Designing a minibinder for a hemerythrin-like protein

The target is a hemerythrin-like metal-binding protein from an unclassified Magnetospirillum.

Target sequence: MPFGGQAMVEIVWQKWFELGNFRIDSEHRVFLDLVMGLNRDFKAGLTPEKQARSLREILKYAEFHFLSEENMMIDIGYPDRQIHTEEHRKLLATLEASIRRLNAGEDILDEFLTFLYEWFCEHTVGVDYRLAQFIAARPG

Starting binder sequence: RFRFSLKFYRKIYRVIRRRFRRYVANNPDPDGTDEVDELLELAETATDEDEFARAIRALMEAFNALMSQ

Modelled complex:
């Protein structure tokens, strides 16, 4: 661990998360804002009731956002749609399982937030970046 | 504070390196790239996982600053 004022990387938006597609970028900012809000509330002491409400909001937003991206992929005939959609399906399954574990009283919120941020970054810079590049390269 | 996985840091390293190289290739005589160059080298020559993670955390901040110019 470094001494002095060095801090751990915060869960925050980075300029290089921008993919250049207004709708995707806008939806990603909302998603990360929800995650950042839950992280701040966790540090301030969430009640189990608030945890459940926040996680359900994140789940519902993820469902909307993934449907939005999947509709784009269908509309443009995106070749890698199946692989991309499978990543979405896996996250939704993980979100559902995590909500069940939290409702059962397991203390997993810190691990969940870490996982969710890692997933968001990896998904955004990976498959979403490729989708955005494909969209931008399309002839009119 | 979150401490992210080594797998995550390795992924971020590869992504930033690739995008930085593209940035340099697309911007003749770019300004403000020295810190990102230095942190990429620090990450490549890191001797343990903590040194690597520290380099990537700093790299994320430096690359964010460069892209925000």
């Amino acid at each position: 661990m470094p001494f002095g004022g060095q801090a751990m990387v915060e869960i925050v938006w980075q300029k290089w998360f921008e993919l250049g597609n207004f709708r995707i970028d806008s939806e990603h900012r909302v998603f990360l804002d929800l995650v950042m809000g839950l992280n701040r509330d966790f540090k301030a002491g969430l009640t189990p009731e608030k945890q459940a409400r926040s996680l359900r909001e994140i789940l519902k937003y993820a469902e909307f956002h993934f449907l939005s991206e999947e509709n784009m992929m269908i509309d443009i005939g995106y070749p890698d749609r199946q692989i991309h959609t499978e990543e979405h399906r896996k996250l939704l399954a993980t979100l559902e399982a995590s909500i069940r574990r939290l409702n059962a009283g397991e203390d997993i919120l810190d691990e969940f937030l870490t996982f969710l941020y890692e997933w968001f970054c990896e998904h955004t810079v990976g498959v979403d970046y490729r989708l955005a590049q494909f969209i931008a390269a399309r002839p009119g | 504070r979150f401490r992210f996985s080594l797998k995550f840091y390795r992924k971020i390293y590869r992504v930033i390196r690739r995008r930085f190289r593209r940035y340099v290739a697309n911007n003749p005589d770019p300004d403000g790239t020295d810190e990102v160059d230095e942190l990429l080298e620090l990450a490549e020559t890191a001797t343990d996982e903590d040194e690597f993670a520290r380099a990537i955390r700093a790299l994320m901040e430096a690359f964010n600053a460069l892209m925000s110019q």

All structures and outcomes described here are computed predictions, and none has been checked by experiment.

What happens when the binder takes F8K and R19S in helix 1, with R57T and F63Y in helix 3? F8 rests on target E118, C121 and E122, and R19 hydrogen-bonds to the target backbone at W16 and V125. R57 touches target V9, and F63 target W16. Predicted binding is far weaker, and the candidate has no reliable placement. Trading a ring for a charge beside C121 may cost packing, but any of the four replacements could contribute. The starting sequence remains the working design.

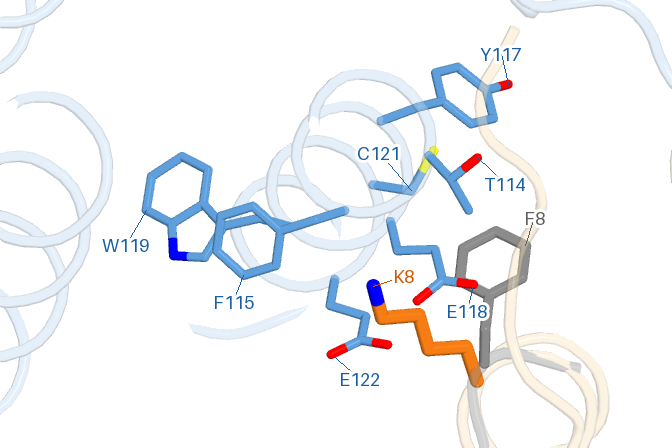
F8K overlaid on the earlier pose near target E118, C121 and E122, with the old side chain gray, the new one orange and target residues blue. Dashes in these pictures mark polar contacts in a single prediction; the text follows the consensus of the predictions, so the two can differ.

How does the binder fare with R1E, R22S, M60L and F63Y? R1 lies against target M8, R22 grazes target Y129 and Q133, and M60 and F63 both meet target W16. Predicted affinity is much lower, and the binding arrangement is uncertain. Disturbed packing around the tryptophan is one possible cause.

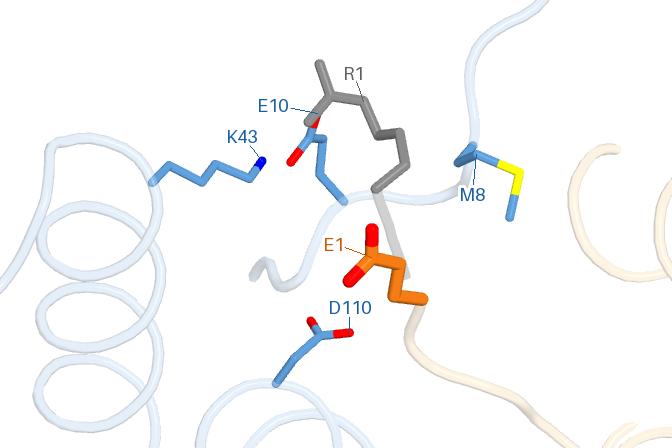
R1E overlaid on the earlier pose near target M8, E10 and D110.

What do F4R and N26L do in helix 1? F4 covers target I11, T114, Y117 and E118, while N26 has no lasting partner. Predicted affinity increases, and this candidate becomes the working design. Binder R4 only brushes target E118, but the binder shifts, moving its F2 off target L113 and T114 and onto E111, F112 and F115. The benefit may come from this new seating more than from either new side chain.

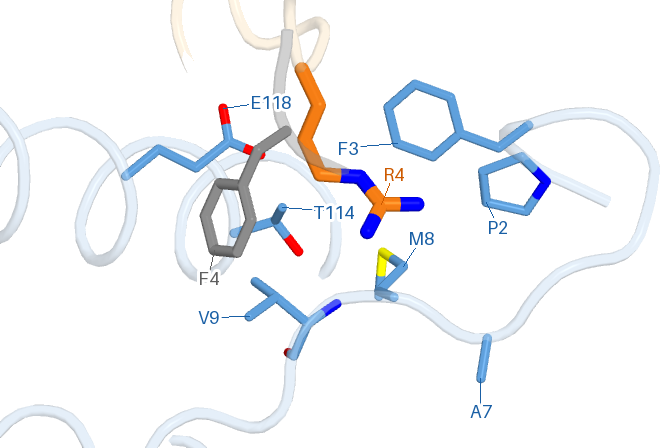
F4R near target M8, T114 and E118, with the old binder overlaid on the new pose.

How about S5R and M67T, where the serine skims target E118 and the methionine leans on target K15? This candidate is far inferior by the score. Binder R5 forms a salt bridge with target E118 and T67 still meets target K15, but binder F2 leaves its new patch. The added charge pair apparently cannot offset the other changes.

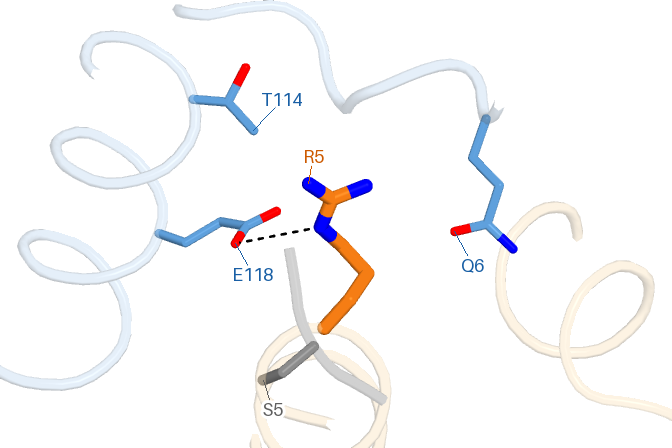
S5R beside target Q6, T114 and E118.

What follows from K7Y, F8A, D50M and M60W? K7 lightly touches target E122, D50 has no steady partner, F8 covers target E118, C121 and E122, and M60 sits against target V9 and W16. The result is a much poorer predicted binder with no dependable pose. Alanine may leave a gap where the ring was, and tryptophan may crowd the methionine's site.

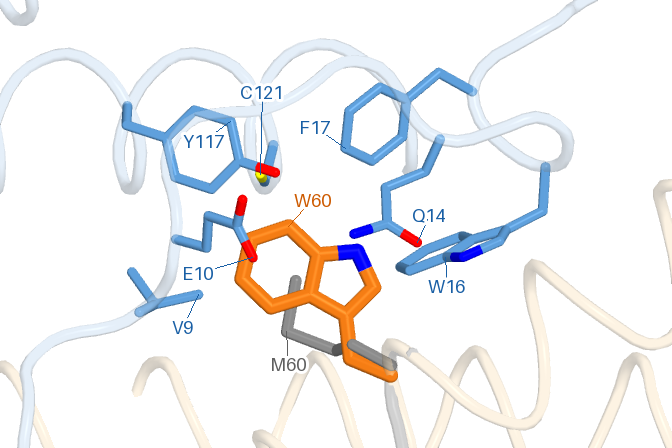
M60W overlaid on the earlier pose near target V9, Q14 and W16.

Where do R1Q, F8N, R54Q and S68R lead? Only F8 is firmly engaged, on the same target patch, while S68 grazes target K15 and neither arginine holds a contact. Predicted affinity decreases sharply, and the binder cannot be placed with confidence. F8N is the likeliest cause, since a small polar amide offers little of a ring's packing surface.

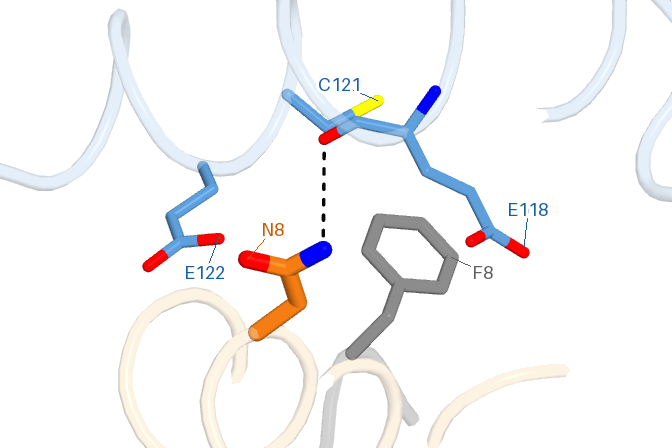
F8N beside target E118, C121 and E122.

What if helix 3 takes E61V and N64E? E61 sits near the like charge of target E10, and N64 touches target Q14 and hydrogen-bonds to the backbone of target K15. Predicted binding is much weaker. Binder V61 makes no regular contact, E64 keeps the backbone bond, and M67 moves from target K15 to W16. With a repulsion removed and the bond preserved, the contacts do not explain the loss.

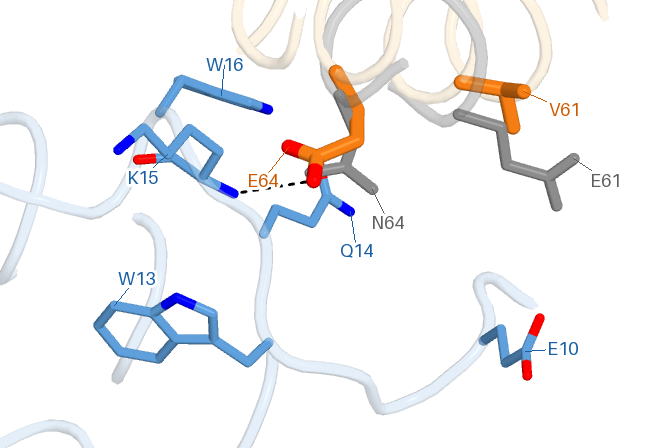
N64E and E61V near target E10, Q14 and K15.

How do F2K, V15A, R54Y and E61T compare with the working design? F2 lies on target E111, F112 and F115, V15 meets target V125, R54 is unengaged, and E61 neighbors target E10. The candidate is inferior by the score. Of the new residues, only A15 holds a contact, still with target V125. Reduced hydrophobic surface on helix 1 is a plausible reason.

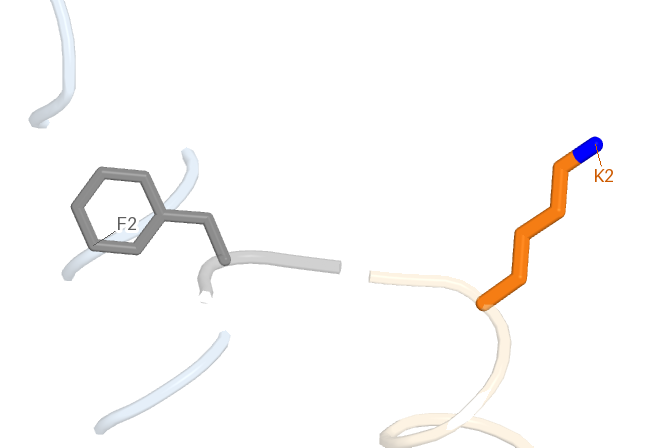
F2K with the old binder overlaid on the new pose and no target residue near enough to draw.

What does leucine do at two hydrophobic sites, through F8L and M60L? F8 rests on target E118, C121 and E122, and M60 on target V9 and W16. Predicted affinity is far lower, and no trustworthy pose emerges. Both replacements remain nonpolar, which suggests that shape matters at one or both sites.

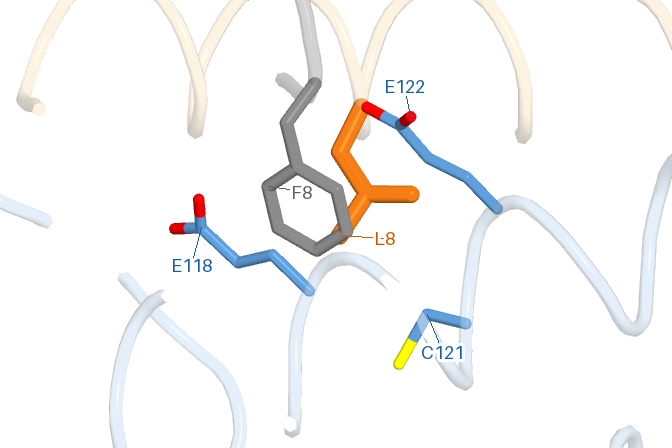
F8L beside target E118, C121 and E122.

What comes of S5R, R18K, R19A and R22N along helix 1? S5 skims target E118, R19 hydrogen-bonds to the backbone of target W16 and touches Y129, and the other two arginines lack steady partners. Predicted binding is stronger, so all four replacements enter the working design. The binder shifts, putting R5 on target M8, K18 on target V125, and A19 on target W16 and V125. Binder N22 bonds to the backbone of target V125 and meets Y129. Binder F2 loses its patch, while F8 gains target F3, M8 and V9. Shorter side chains may let the helix settle closer. S5R also appeared in an earlier loss, so it is evidently no guarantee of improvement.

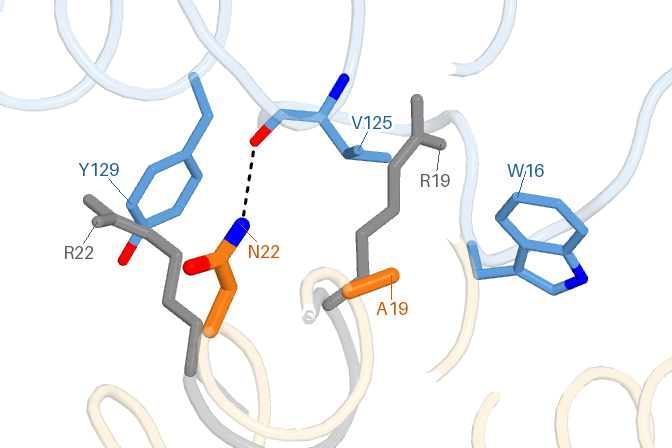
R19A and R22N near target W16, V125 and Y129, with the old binder overlaid on the new pose.

How does this design respond to R17K, M60N, A65I and M67V? R17 and A65 are unengaged, M60 touches target V9, Q14 and W16, and M67 covers target K15 and W16. It becomes a far poorer predicted binder. Binder N60 hydrogen-bonds to target W16 but gives up V9, and binder V67 keeps the methionine's partners. Helix 1 loses packing against target F3, W16 and E122, so the cost may lie away from the replaced sites.

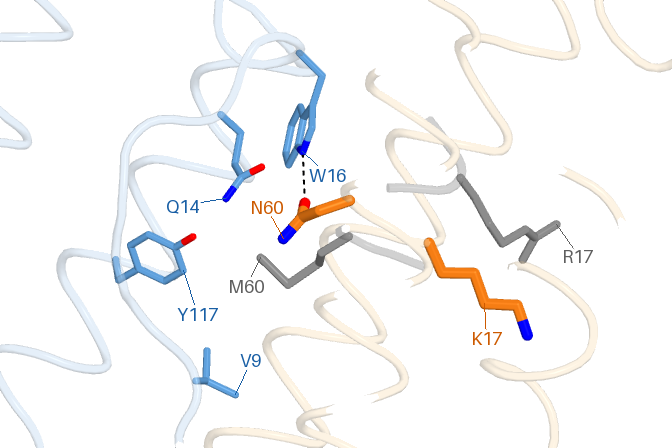
M60N and R17K, shown with target V9, Q14 and W16.

What is the effect of F8M and I16K? F8 now nestles among target F3, M8, V9, Y117 and E118, and I16 presses on target W16. Predicted affinity decreases. In a shifted pose, the new methionine reaches only target P2, the lysine hardly meets W16, and binder K11 loses its salt bridge to target E122. Both replacements probably loosen the hydrophobic center of the interface.

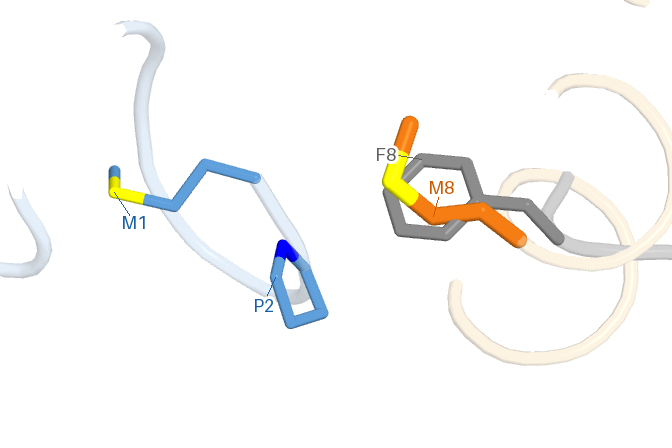
F8M near target M1 and P2, with the old binder overlaid on the new pose.

What if helix 1 grows bulkier through R5W, K11F, V15L and N22Y? R5 touches target M8, K11 forms salt bridges with target E118 and E122, V15 fits among target W16, C121, E122 and V125, and N22 bonds to the target backbone at V125. By the score, the candidate is greatly inferior. Binder W5 just grazes target F3, L15 keeps the valine's partners, and Y22 bonds to target R130. The pose shifts, and the lost salt bridges, backbone bond and packing on target Y117 likely outweigh the additions.

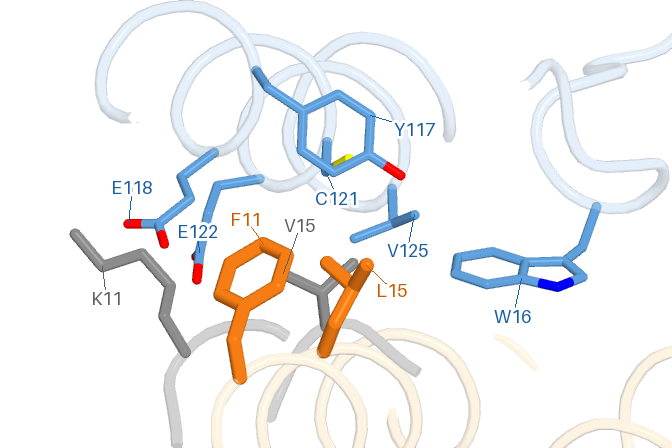
V15L and K11F near target W16, E118, E122 and V125.

How do R4H, I16T, F63E and N64S play out? R4 pairs with target D110, I16 and F63 flank target W16, and N64 hydrogen-bonds to target Q14 and the K15 backbone. Predicted binding is far weaker. The binder moves, its H4 and S64 disengage, and T16 makes only glancing contact, although E63 bonds to target W16. Surrounding that ring with polar groups while losing the asparagine's bonds is probably a poor exchange.

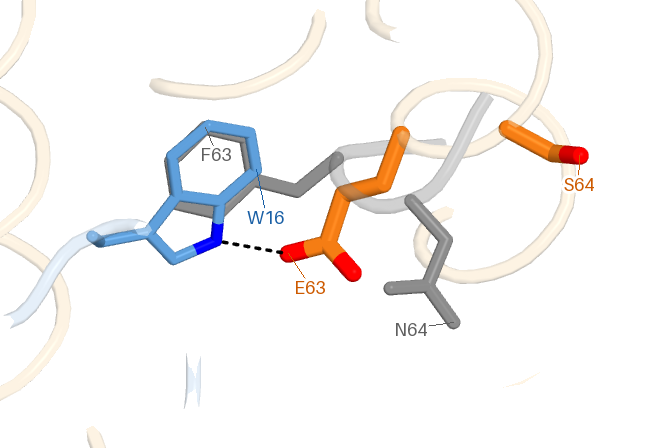
N64S and F63E near target W16, with the old binder overlaid on the new pose.

What does removing two hydroxyls through Y9F and S68A do? Y9 rests on target M8 and bonds to its backbone, while S68 brushes target K15. Predicted affinity is essentially unchanged, and the working design stays as it is. Binder F9 meets target M8 and V9, A68 still brushes target K15, and binder R57 picks up a bond to the target M8 backbone, perhaps compensating for the tyrosine's.

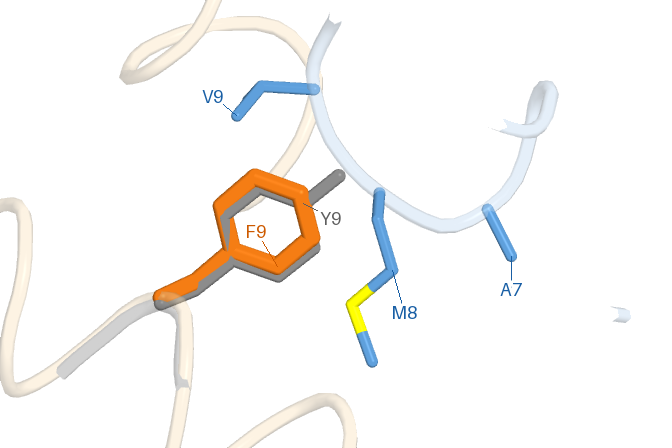
Y9F beside target A7, M8 and V9.

What about K11R, V15S, N22L and L26H? K11 pairs with target E118 and E122, V15 sits between target W16 and V125, N22 bonds to the target backbone, and L26 touches target Q133. Predicted affinity decreases steeply, leaving no credible pose to inspect. Serine may be too small and polar for the valine's site, and a leucine side chain cannot hydrogen-bond as asparagine does.

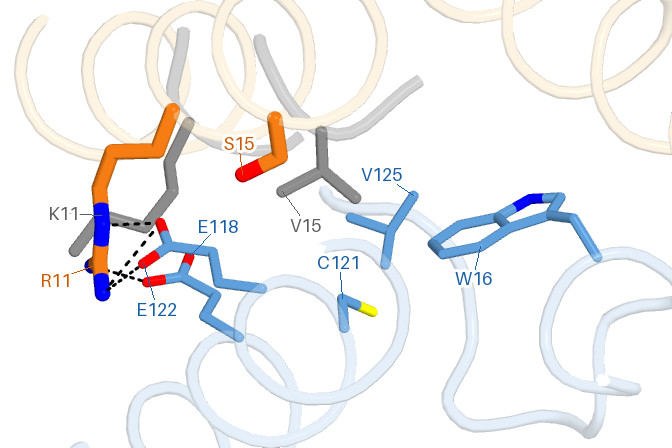
V15S and K11R near target W16, E118, E122 and V125.

Where do F8L, K11R, A19L and M67E take the design? F8 spans the patch around target M8 and Y117, K11 holds the two target glutamates, A19 meets target W16 and V125, and M67 covers target K15 and W16. This is a much poorer predicted binder. It docks differently, with L8 on target C121 and E122, R11 on target V125, L19 on target W16, and E67 near the like charge of target E18. Lost salt bridges and added repulsion may both contribute.

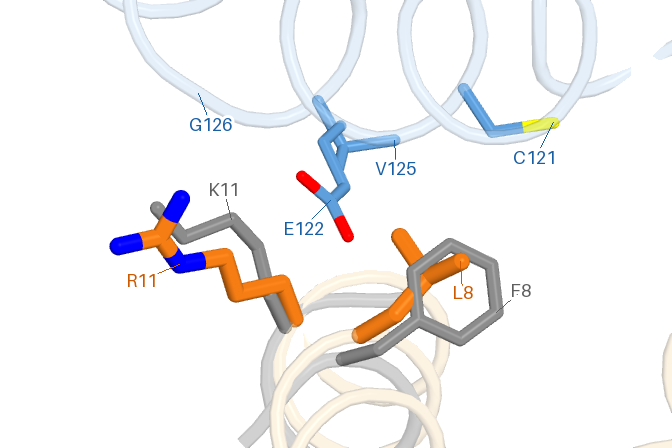
F8L and K11R near target C121, E122 and V125, with the old binder overlaid on the new pose.

What results from K7R, D34E, M60S and F63L? K7 and the helix 2 residue D34 have no regular partners, M60 touches target V9, Q14 and W16, and F63 leans on target W16. The candidate is superior by the score and becomes the working design. Binder R7 and E34 stay unengaged, S60 hydrogen-bonds to target Q14 and W16, L63 keeps the tryptophan contact, and N64 gains a bond to that residue's backbone. The smaller pair may let helix 3 fit more closely. A hydrogen bond from position 60 seems insufficient alone, since asparagine made one in a losing candidate.

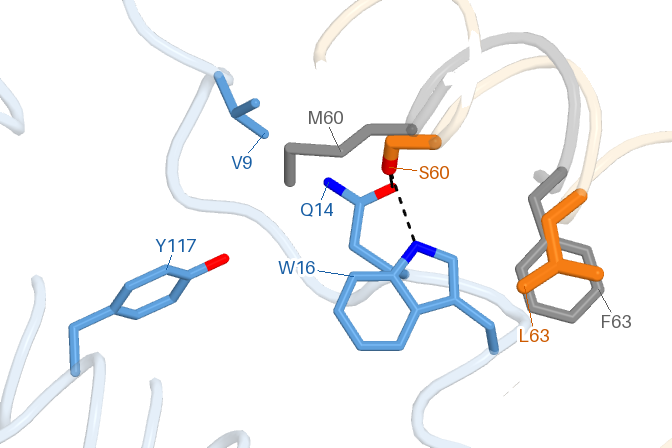
M60S and F63L near target V9, Q14 and W16.

How do F8M and S60I fare, given that F8 contacts target M8, T114, Y117 and E118, and S60 bonds to target Q14 and W16? Predicted affinity is lower. The new methionine keeps much of the ring's patch but misses target Y117, and the isoleucine rests on target V9 and W16 without the serine's bonds. Binder N64 also trades its bond to the target W16 backbone for one to the side chain. Either replacement could account for the decline.

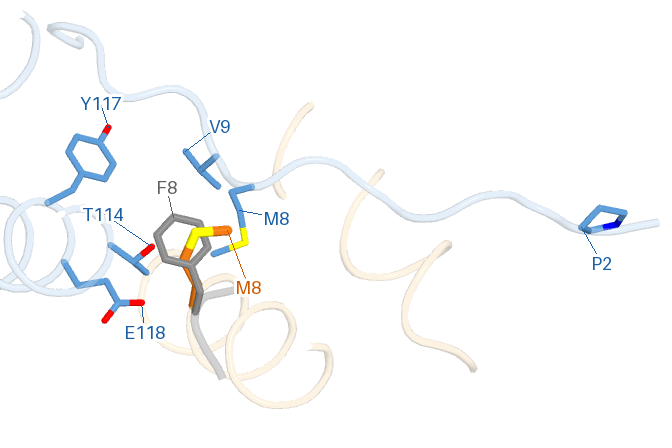
F8M near target M8, T114, Y117 and E118.

The best design overall carries F4R, S5R, K7R, R18K, R19A, R22N, N26L, D34E, M60S and F63L. Its predicted binding is far stronger than that of the starting design, and its interface is modelled with confidence.

Final binder sequence: RFRRRLRFYRKIYRVIRKAFRNYVALNPDPDGTEEVDELLELAETATDEDEFARAIRALSEALNALMSQ

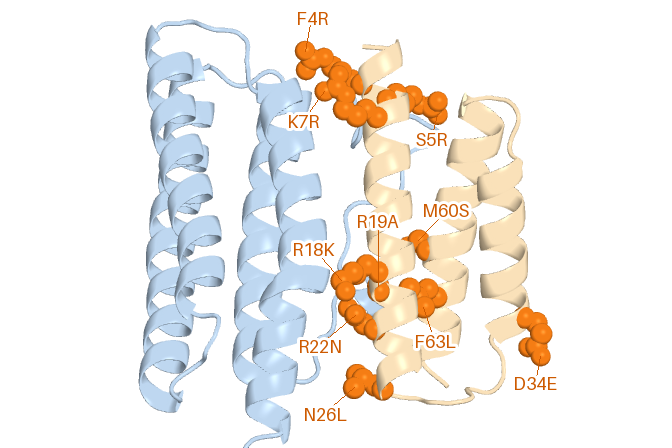
The final complex, with the target pale blue, the binder pale orange and side chains that differ from the start as orange spheres.

The predictions favor a binder that encloses target W16 between helices 1 and 3, using nonpolar side chains at V15, I16, A19, L63 and M67. They also favor phenylalanine at binder position 8, against target M8, T114, Y117 and E118, with binder I12 alongside on target Y117 and C121. Every candidate that replaces F8 does worse, although none changes it alone.

Around this center, the favored polar residues have specific partners. Binder R4 and K11 supply positive charges for target E111 and E118, and binder Y9 and R57 bond to the backbone of target A7, though the tyrosine's hydroxyl appears dispensable. Short hydrogen-bonding side chains suit binder N22, at the backbone of target V125, and binder S60 and N64, along target Q14 to W16.

The predictions discourage polar side chains at binder positions 15, 16 and 63, acidic ones at 64 and 67, and giving up F8, K11 or M67. Because the replacements always come in groups, these preferences are inferred from combinations and may change when the binder shifts its pose.